A phenylalanine sits on the face of a helix in archease from Actinomycetes bacterium, with glutamates on either side and the edge of a strand nearby. This patch is the target for a helical minibinder of 88 residues.

The target sequence: MYRWVEHTGELELEITAPTEKAVFEDGFKAMTEVLVCDSTAPLERREVTLTAADRPALLADWLAELAFLAESDGLAPVNLESLELEGTTLRAAFEGRICEPAQLVKGVTYHRLALEPAEGGFRATVVLDV

The starting binder: SEQKKELLEILEEYMEEFEENKDNMSKEELKEFIEELIEELEENEDFDEEVDTKIFWLKYIVDQSLSKEEIIDRFEKASEKFKEYLQQ

Predicted structure:
């Protein structure tokens, strides 16, 4: 599960999930709520491979990639097809729509970035500039 | 605005040079080219949140582990979006 905490110019994503994979999956779902558009354009499939220094950085880069595709291609993420984690490499396939989301993300910061074990699973925080 | 016109001139010069030379540049030369653009934009910008965002995405491209072809594709898309903003 996840929730957004809003501050002036920032959105903080807080995630609690039973596995790290589920944290990354919830990160995708959370981004679909930010990068929203009212469109019935056809779904387009994307594949991404990301590598980072550690798992918290990989999570930040995962969300930054979704924000970048919205910026560069106008892609609004819709459905996550698959997501795999191996070490600090993420491989994902997902679908989105080219529809120029009304709200774009200005960046993803490392401020308060966390992905750590918690009772019953994992807890994560990622801060977005909006 | 006067700032946007100045930034647009800088960006267009780099975009023209990039188009002429991208195929002959190594991956590291492409990253250095984009870093030089970033430095010049930062030296000439006056506070503008959207410009800061566009610069952030150029930095993101440089910091990624990408193939040469991916760097080229992403830079072309990002620079075109930046140009569109500066032309408003």
């Amino acid at each position: 599960m996840y929730r957004w905490v809003e501050h002036t110019g920032e959105l903080e994503l807080e995630i609690t999930a039973p596995t790290e994979k589920a944290v990354f999956e919830d990160g995708f779902k959370a981004m679909t709520e930010v990068l929203v558009c009212d469109s019935t354009a056809p779904l387009e499939r994307r594949e991404v491979t990301l590598t980072a220094a550690d798992r918290p950085a990989l999570l930040a880069d995962w969300l930054a990639e979704l924000a970048f595709l919205a910026e560069s291609d106008g892609l609004a993420p819709v459905n996550l097809e698959s997501l795999e984690l191996e070490g600090t490499t993420l491989r994902a396939a997902f679908e989105g729509r080219i529809c120029e989301p009304a709200q774009l993300v200005k960046g993803v910061t490392y401020h308060r970035l966390a992905l750590e074990p918690a009772e019953g699973g994992f807890r994560a925080t990622v801060v977005l500039d909006v | 605005s006067e700032q946007k016109k100045e930034l647009l001139e800088i960006l267009e010069e780099y975009m023209e040079e990039f188009e002429e030379n991208k195929d002959n540049m190594s991956k590291e030369e492409l990253k250095e080219f984009i870093e030089e653009l970033i430095e010049e934009l930062e030296e000439n910008e006056d506070f503008d949140e959207e410009v800061d965002t566009k610069i952030f995405w150029l930095k993101y491209i440089v910091d990624q582990s990408l193939s040469k072809e991916e760097i080229i594709d992403r830079f072309e898309k990002a620079s075109e979006k930046f140009k569109e903003y500066l032309q408003q």

Every structure and effect below is computed, with outcomes drawn from comparisons of predicted interfaces, and nothing is measured.

That phenylalanine is the target's Phe68. The binder surrounds it with Trp57, Tyr60 and Ile61 from its third helix and Arg74 from its fourth. Its Arg74 also pairs with the target's Glu65, and its Lys54 with Glu71, while its Glu49, Thr53 and Phe56 meet the strand at Lys106 and Gly107. Each variant is built on the baseline, meaning the best design so far, and compared with it.

## Positions 78 and 81

If the binder takes on p.Ala78Leu and p.Lys81Arg, its engagement with the target will likely be enhanced, by the model's estimate. Both swaps are in the fourth helix. Ala78 only grazes the target's Phe68, and leucine adds a light touch on Glu71. Arg81 keeps the lysine's salt bridge to the target's Glu100, while also resting against Ser72 and hydrogen bonding to the Glu71 backbone. Arginine's broad tip suits such double duty, but the credit cannot be divided between the swaps. Both enter the baseline.

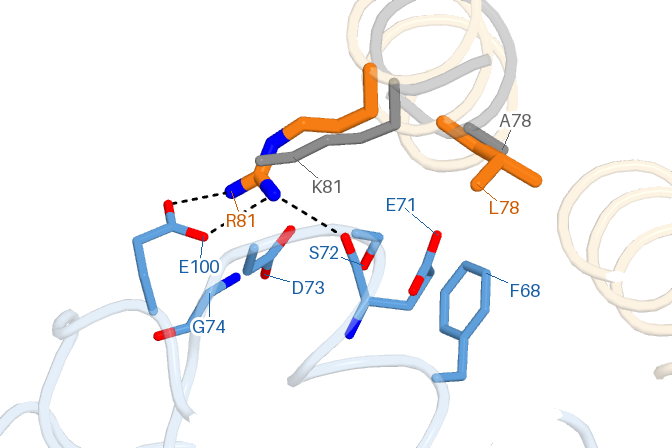
The swaps p.Ala78Leu and p.Lys81Arg near the target's Phe68, Glu71, Ser72 and Glu100, with old side chains gray, new ones orange and target residues blue. Throughout, dashed lines are the polar contacts of just the one model drawn; the description keeps to bonds found in a majority of the models.

## Position 53

For p.Thr53Ala, the model predicts improved binding. Threonine lies against the target's Lys106, whereas alanine meets Leu104 as well, and the binder's Trp57 gains a hydrogen bond to the backbone of the target's Val105. The smaller side chain probably lets the third helix settle closer, and alanine also favors helices. This swap is carried forward.

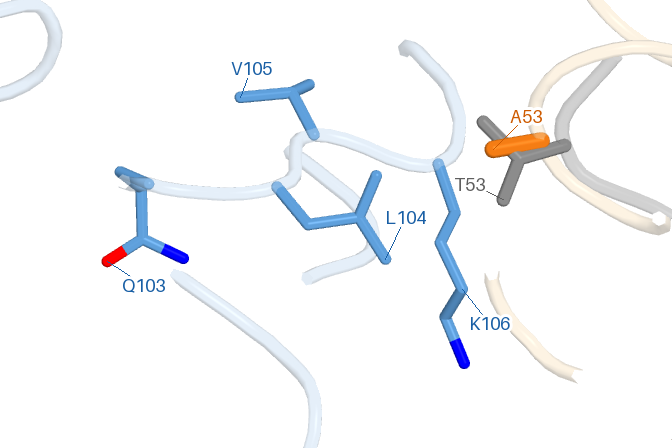
The swap p.Thr53Ala beside the target's Leu104, Val105 and Lys106.

## Position 56

With p.Phe56Trp applied, predicted binding is reduced. The larger ring retains the contacts with the target's Lys106 and Gly107 and extends to Val108, and the binder's Arg81 picks up a hydrogen bond to the backbone of the target's Ser72. These gains do not explain the decline, though the strand edge may accommodate extra bulk poorly. Phe56 stays for now.

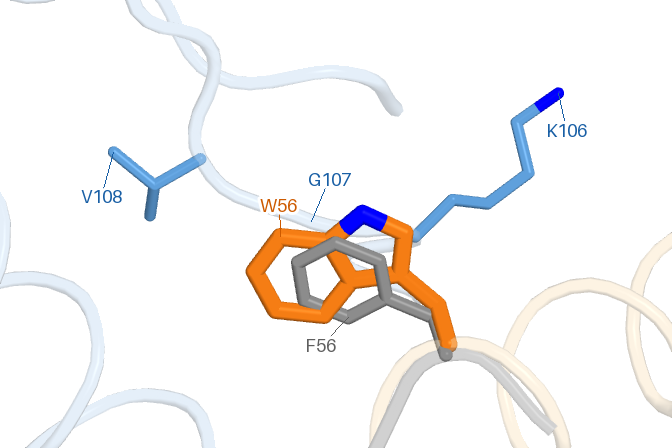
The swap p.Phe56Trp with the target's Lys106, Gly107 and Val108.

## Position 74

The computed verdict on p.Arg74Lys is a much weaker binder. Like arginine, lysine forms a salt bridge with the target's Glu65 and leans on Phe68. The only contact lost is the hydrogen bond from the binder's Gln64 to Glu65, which seems too little to explain the drop. Arginine's flat guanidinium group may be better at serving a carboxylate and an aromatic ring together. The baseline keeps it.

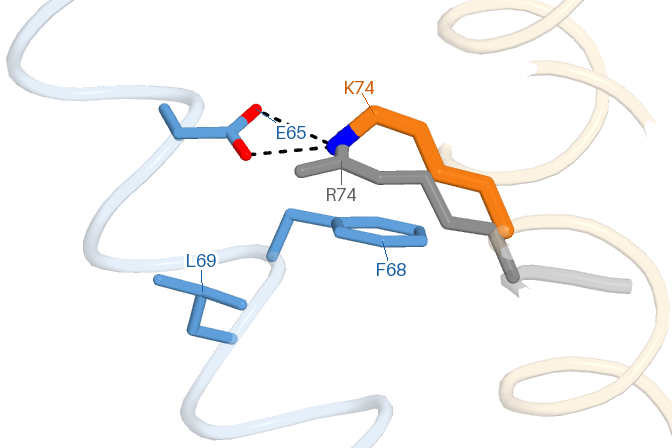
The swap p.Arg74Lys near the target's Glu65, Phe68 and Leu69.

## Position 49

With p.Glu49Pro, the modelled complex seems about as tightly bound as before. Glutamate forms a salt bridge with the target's Lys106, while proline merely brushes that lysine and Leu104. The charge pair appears dispensable, and proline is often tolerated near the start of a helix, as here. With no gain, the baseline stands.

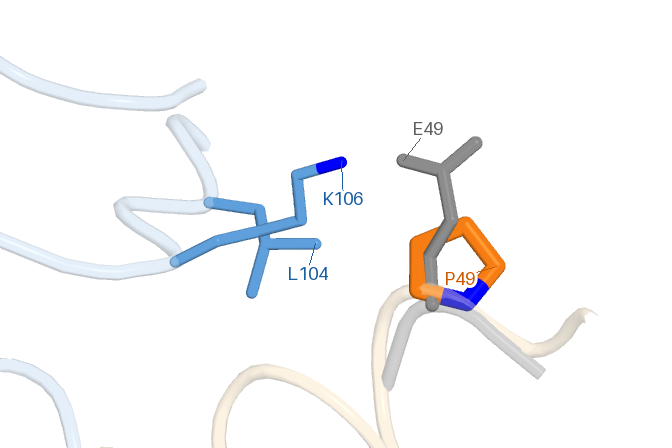
The swap p.Glu49Pro beside the target's Leu104 and Lys106.

## Positions 56 and 57

If the binder takes on p.Phe56Pro and p.Trp57Glu, its engagement is predicted to be severely impaired. The model can no longer place it reliably, so there are no new contacts to read. Proline tends to disrupt the middle of a helix, and glutamate replaces the ring covering the target's Ala64, Ala67, Phe68 and Glu71 with a negative charge beside an acidic surface. Either could be responsible, and neither is kept.

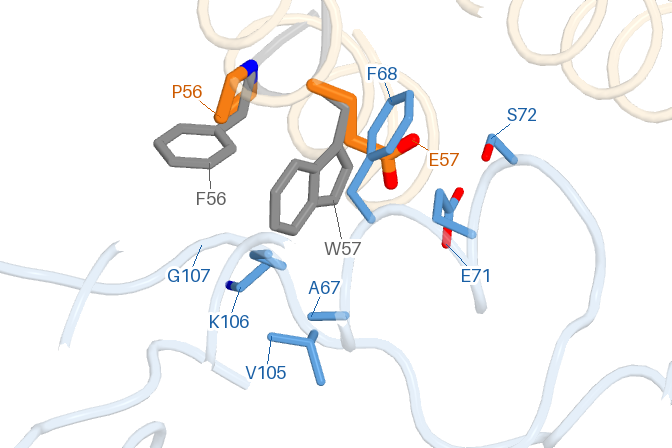
The swaps p.Phe56Pro and p.Trp57Glu, laid onto the baseline's pose, near the target's Phe68, Glu71, Lys106 and Gly107.

## Another residue at 56

For p.Phe56Asn, the model reports improved binding. The ring lying over the target's Lys106 and Gly107 gives way to a small amide that hydrogen bonds to the Lys106 backbone. Next door, the binder's Trp57 now nestles against the target's Val105 and Lys106. A strand edge offers exposed backbone groups, so a compact polar partner plausibly suits it better than either aromatic residue. Asn56 joins the baseline.

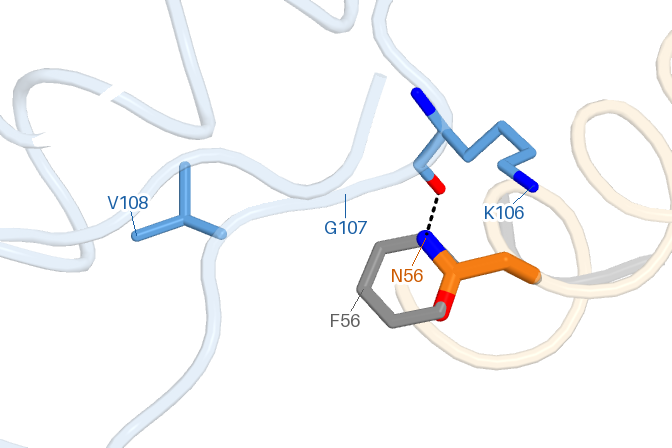
The swap p.Phe56Asn with the target's Lys106, Gly107 and Val108.

## Position 64

With p.Gln64Lys applied, binding is expected to be maintained. This residue sits in the loop between the binder's third and fourth helices. Glutamine hydrogen bonds to the target's Glu65, and lysine instead forms a salt bridge with Asp61. The exchange looks roughly even, so Gln64 remains.

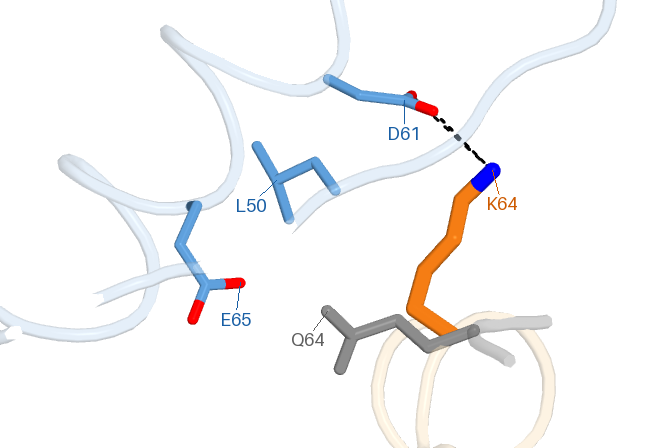
The swap p.Gln64Lys near the target's Asp61 and Glu65.

## Back to position 53

For p.Ala53Leu, the predicted verdict is a greatly impaired binder. Leucine leaves alanine's spot against the target's Leu104 and Lys106 and meets Glu71 instead. The binder's Trp57 loses both its packing and its hydrogen bond with the target's Val105, and its Leu78 comes away from Ser72. Taken with the threonine result, this suggests a tight space where bulk pushes the partners apart. Alanine stays.

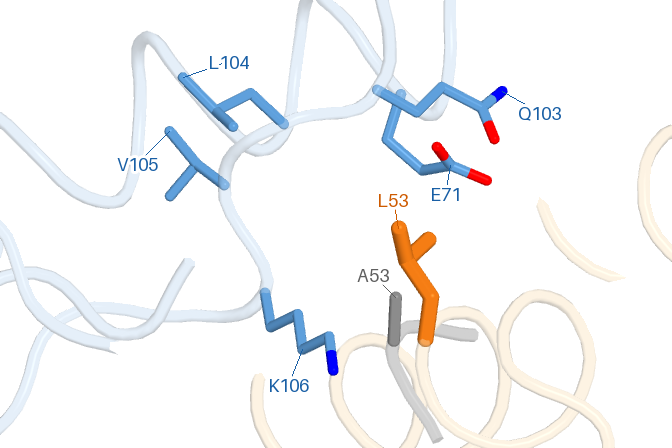
The swap p.Ala53Leu among the target's Glu71, Leu104, Val105 and Lys106.

## Another residue at 49

With p.Glu49Asp, the complex seems just as tightly bound in the model. The shorter acid preserves the salt bridge to the target's Lys106 and also lies against that residue. Since proline does about as well, this position appears undemanding. The baseline is unchanged.

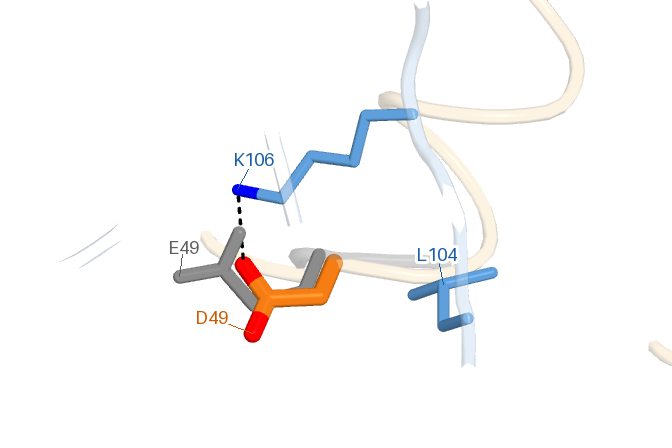
The swap p.Glu49Asp beside the target's Leu104 and Lys106.

## Position 52

If the binder takes on p.Asp52Glu, its predicted engagement is preserved. Aspartate hardly reaches the target's Lys106, while the longer glutamate rests against it and forms a salt bridge. It also approaches the target's Asp129, and that repulsion may cancel the benefit. The swap is not adopted.

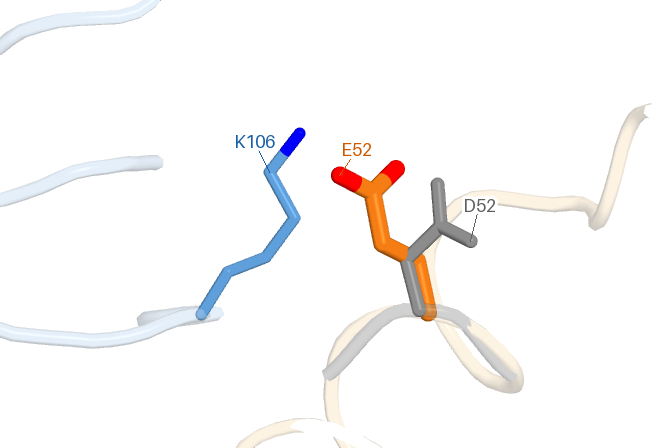
The swap p.Asp52Glu next to the target's Lys106.

## Positions 74 and 77

For p.Arg74Ile with p.Lys77Asn, the model predicts sharply impaired binding and finds no dependable arrangement of the complex. Isoleucine cannot reproduce arginine's salt bridge to the target's Glu65, whereas Lys77 only skims the target's Ser72 and Asp73 in the baseline. The earlier lysine result makes position 74 the likelier cause, though this pair cannot prove it. Both swaps are dropped.

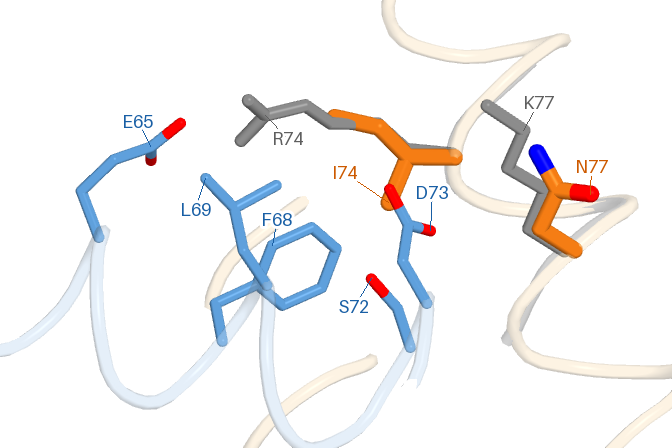
The swaps p.Arg74Ile and p.Lys77Asn, overlaid on the baseline's pose, near the target's Glu65, Phe68, Ser72 and Asp73.

## Positions 49 and 64

With p.Glu49Asp and p.Gln64Lys applied together, computed binding is maintained. Each behaves as it does alone: Asp49 holds the salt bridge to the target's Lys106, and Lys64 trades the hydrogen bond with Glu65 for a salt bridge with Asp61. Two neutral swaps add up to no clear gain, and the baseline stands.

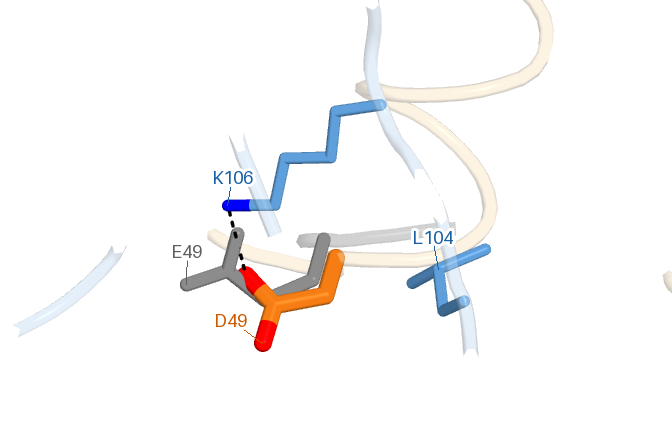
The swap p.Glu49Asp from this pair, with the target's Leu104 and Lys106.

## Positions 61 and 74

The model's verdict on p.Ile61Phe with p.Arg74Leu is a far poorer binder, one it cannot position with confidence. Both original residues touch the target's Phe68. A new ring at 61 may crowd it, and leucine at 74 has no charge to offer Glu65. The two effects cannot be separated, and neither swap is retained.

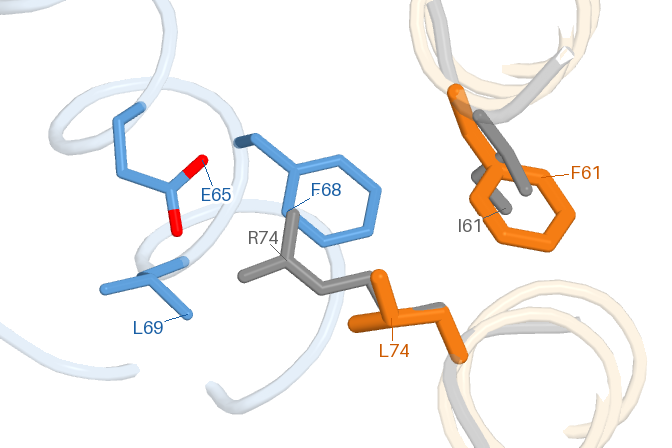
The swaps p.Ile61Phe and p.Arg74Leu, placed on the baseline's pose, around the target's Glu65, Phe68 and Leu69.

## Position 73

With p.Asp73Glu, the predicted complex seems as tightly bound as the baseline. Neither acid makes a lasting contact with the target from this spot on the fourth helix. The binder's Leu78 slips off the target's Ser72, at no evident cost. The binder keeps its aspartate.

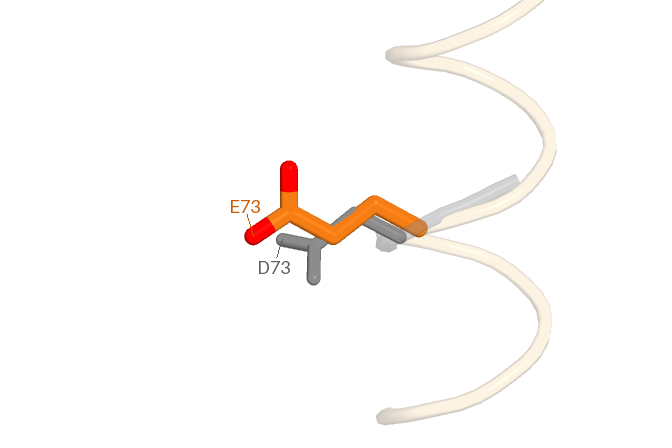
The swap p.Asp73Glu, with no target residue close enough to be drawn.

## Positions 61 and 78

If the binder takes on p.Ile61Val and p.Leu78Arg, its engagement is expected to be heavily impaired, and the model settles on no trustworthy placement. Valine shortens a side chain that touches the target's Phe68, while arginine puts a long, charged group where leucine meets Ser72. Lost packing or a poorly housed charge could each contribute. The baseline keeps Ile61 and Leu78.

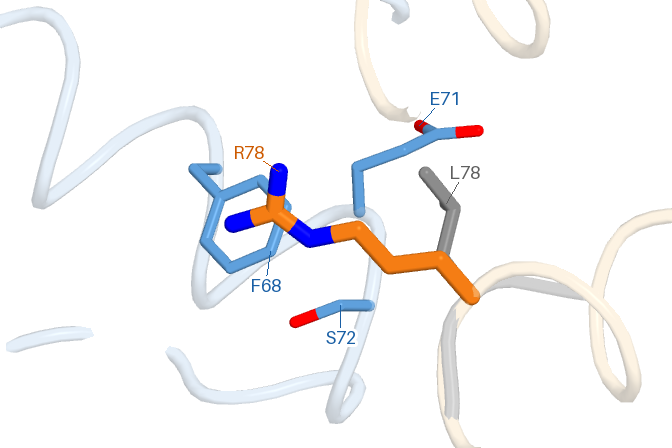
The swap p.Leu78Arg from this pair, laid onto the baseline's pose, near the target's Phe68, Glu71 and Ser72.

## Another residue at 64

For p.Gln64Arg, the model reports essentially unaltered binding. Like lysine, arginine gives up the hydrogen bond to the target's Glu65 and pairs with Asp61. This loop seems equally content with either acidic partner, so glutamine stays.

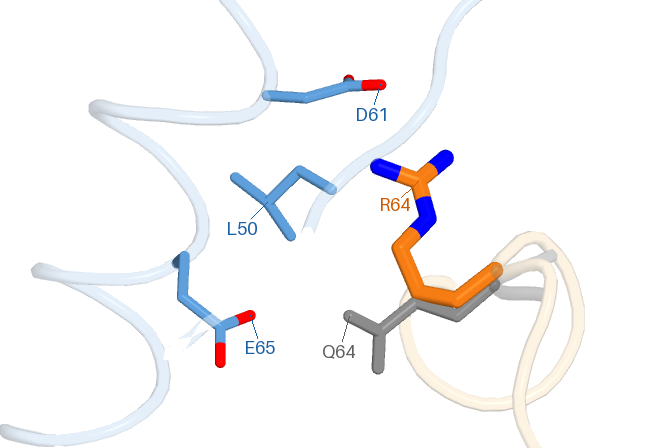
The swap p.Gln64Arg near the target's Asp61 and Glu65.

## Position 57

With p.Trp57Lys applied, modelled binding is reduced. Tryptophan spans the target's helix and strand, from Ala64 and Phe68 across to Val105, Lys106 and Gly107. Lysine still lies along Ala67, Phe68 and Glu71, forms a salt bridge with Glu71, and hydrogen bonds to the backbone of Val105 and Lys106. However, it loses the packing on Ala64 and the strand, and the binder's Gln64 and Leu78 lose their contacts too. The polar gains apparently cannot replace a broad ring, and Trp57 remains.

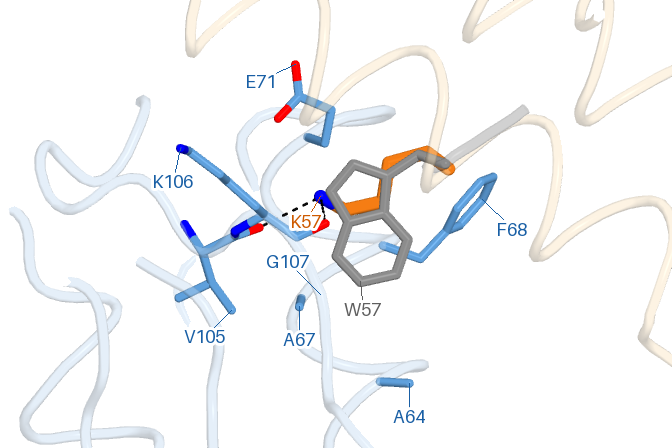
The swap p.Trp57Lys among the target's Ala64, Ala67, Phe68, Glu71, Val105 and Lys106.

## Position 78

For p.Leu78Asn, the computed verdict is a much weaker binder. Leucine's packing against the target's Ser72 is replaced by a backbone hydrogen bond to that residue. The binder's Glu50 also moves away from the target's like-charged Glu71, which should if anything help, so the contacts explain little. Leucine may support the binder's own helix packing in a way asparagine cannot. The swap is discarded.

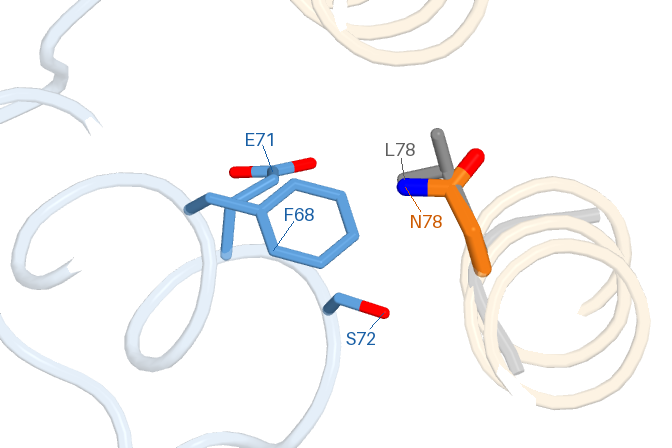
The swap p.Leu78Asn near the target's Phe68, Glu71 and Ser72.

## What the target wants

The best design combines p.Thr53Ala, p.Phe56Asn, p.Ala78Leu and p.Lys81Arg. It is predicted to bind far better than the starting binder, and the model is confident in its interface.

The final sequence: SEQKKELLEILEEYMEEFEENKDNMSKEELKEFIEELIEELEENEDFDEEVDAKINWLKYIVDQSLSKEEIIDRFEKLSERFKEYLQQ

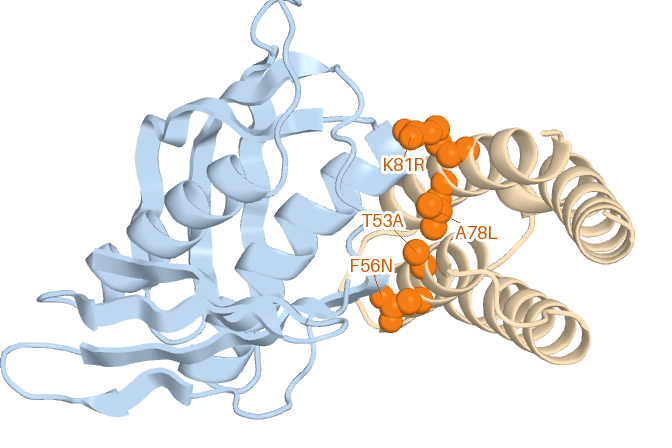
The whole final complex, with the target pale blue, the binder pale orange and the side chains that differ from the start as orange spheres.

The predictions favor a binder that encloses the target's Phe68 and fits closely against the neighboring strand. At the center, they favor a broad tryptophan at binder position 57 and an arginine at 74 that meets both Phe68 and Glu65. The binder's Tyr60 and Ile61 complete the enclosure and its Lys54 pairs with the target's Glu71, though none of these is tested alone.

Toward the strand, small residues fare best: alanine at binder position 53, and asparagine at 56 to hydrogen bond with the target's Lys106 backbone. On the fourth helix, the model favors a nonpolar leucine at 78, alongside an arginine at 81 that reaches the target's Glu100. Binder positions 49, 52, 64 and 73 tolerate the swaps tried, and new salt bridges from 52 or 64 bring no predicted gain.

The changes to avoid, on these predictions, are bulk at 53, a larger ring at 56, a polar residue at 78, and replacing Trp57 or Arg74, where even lysine falls short.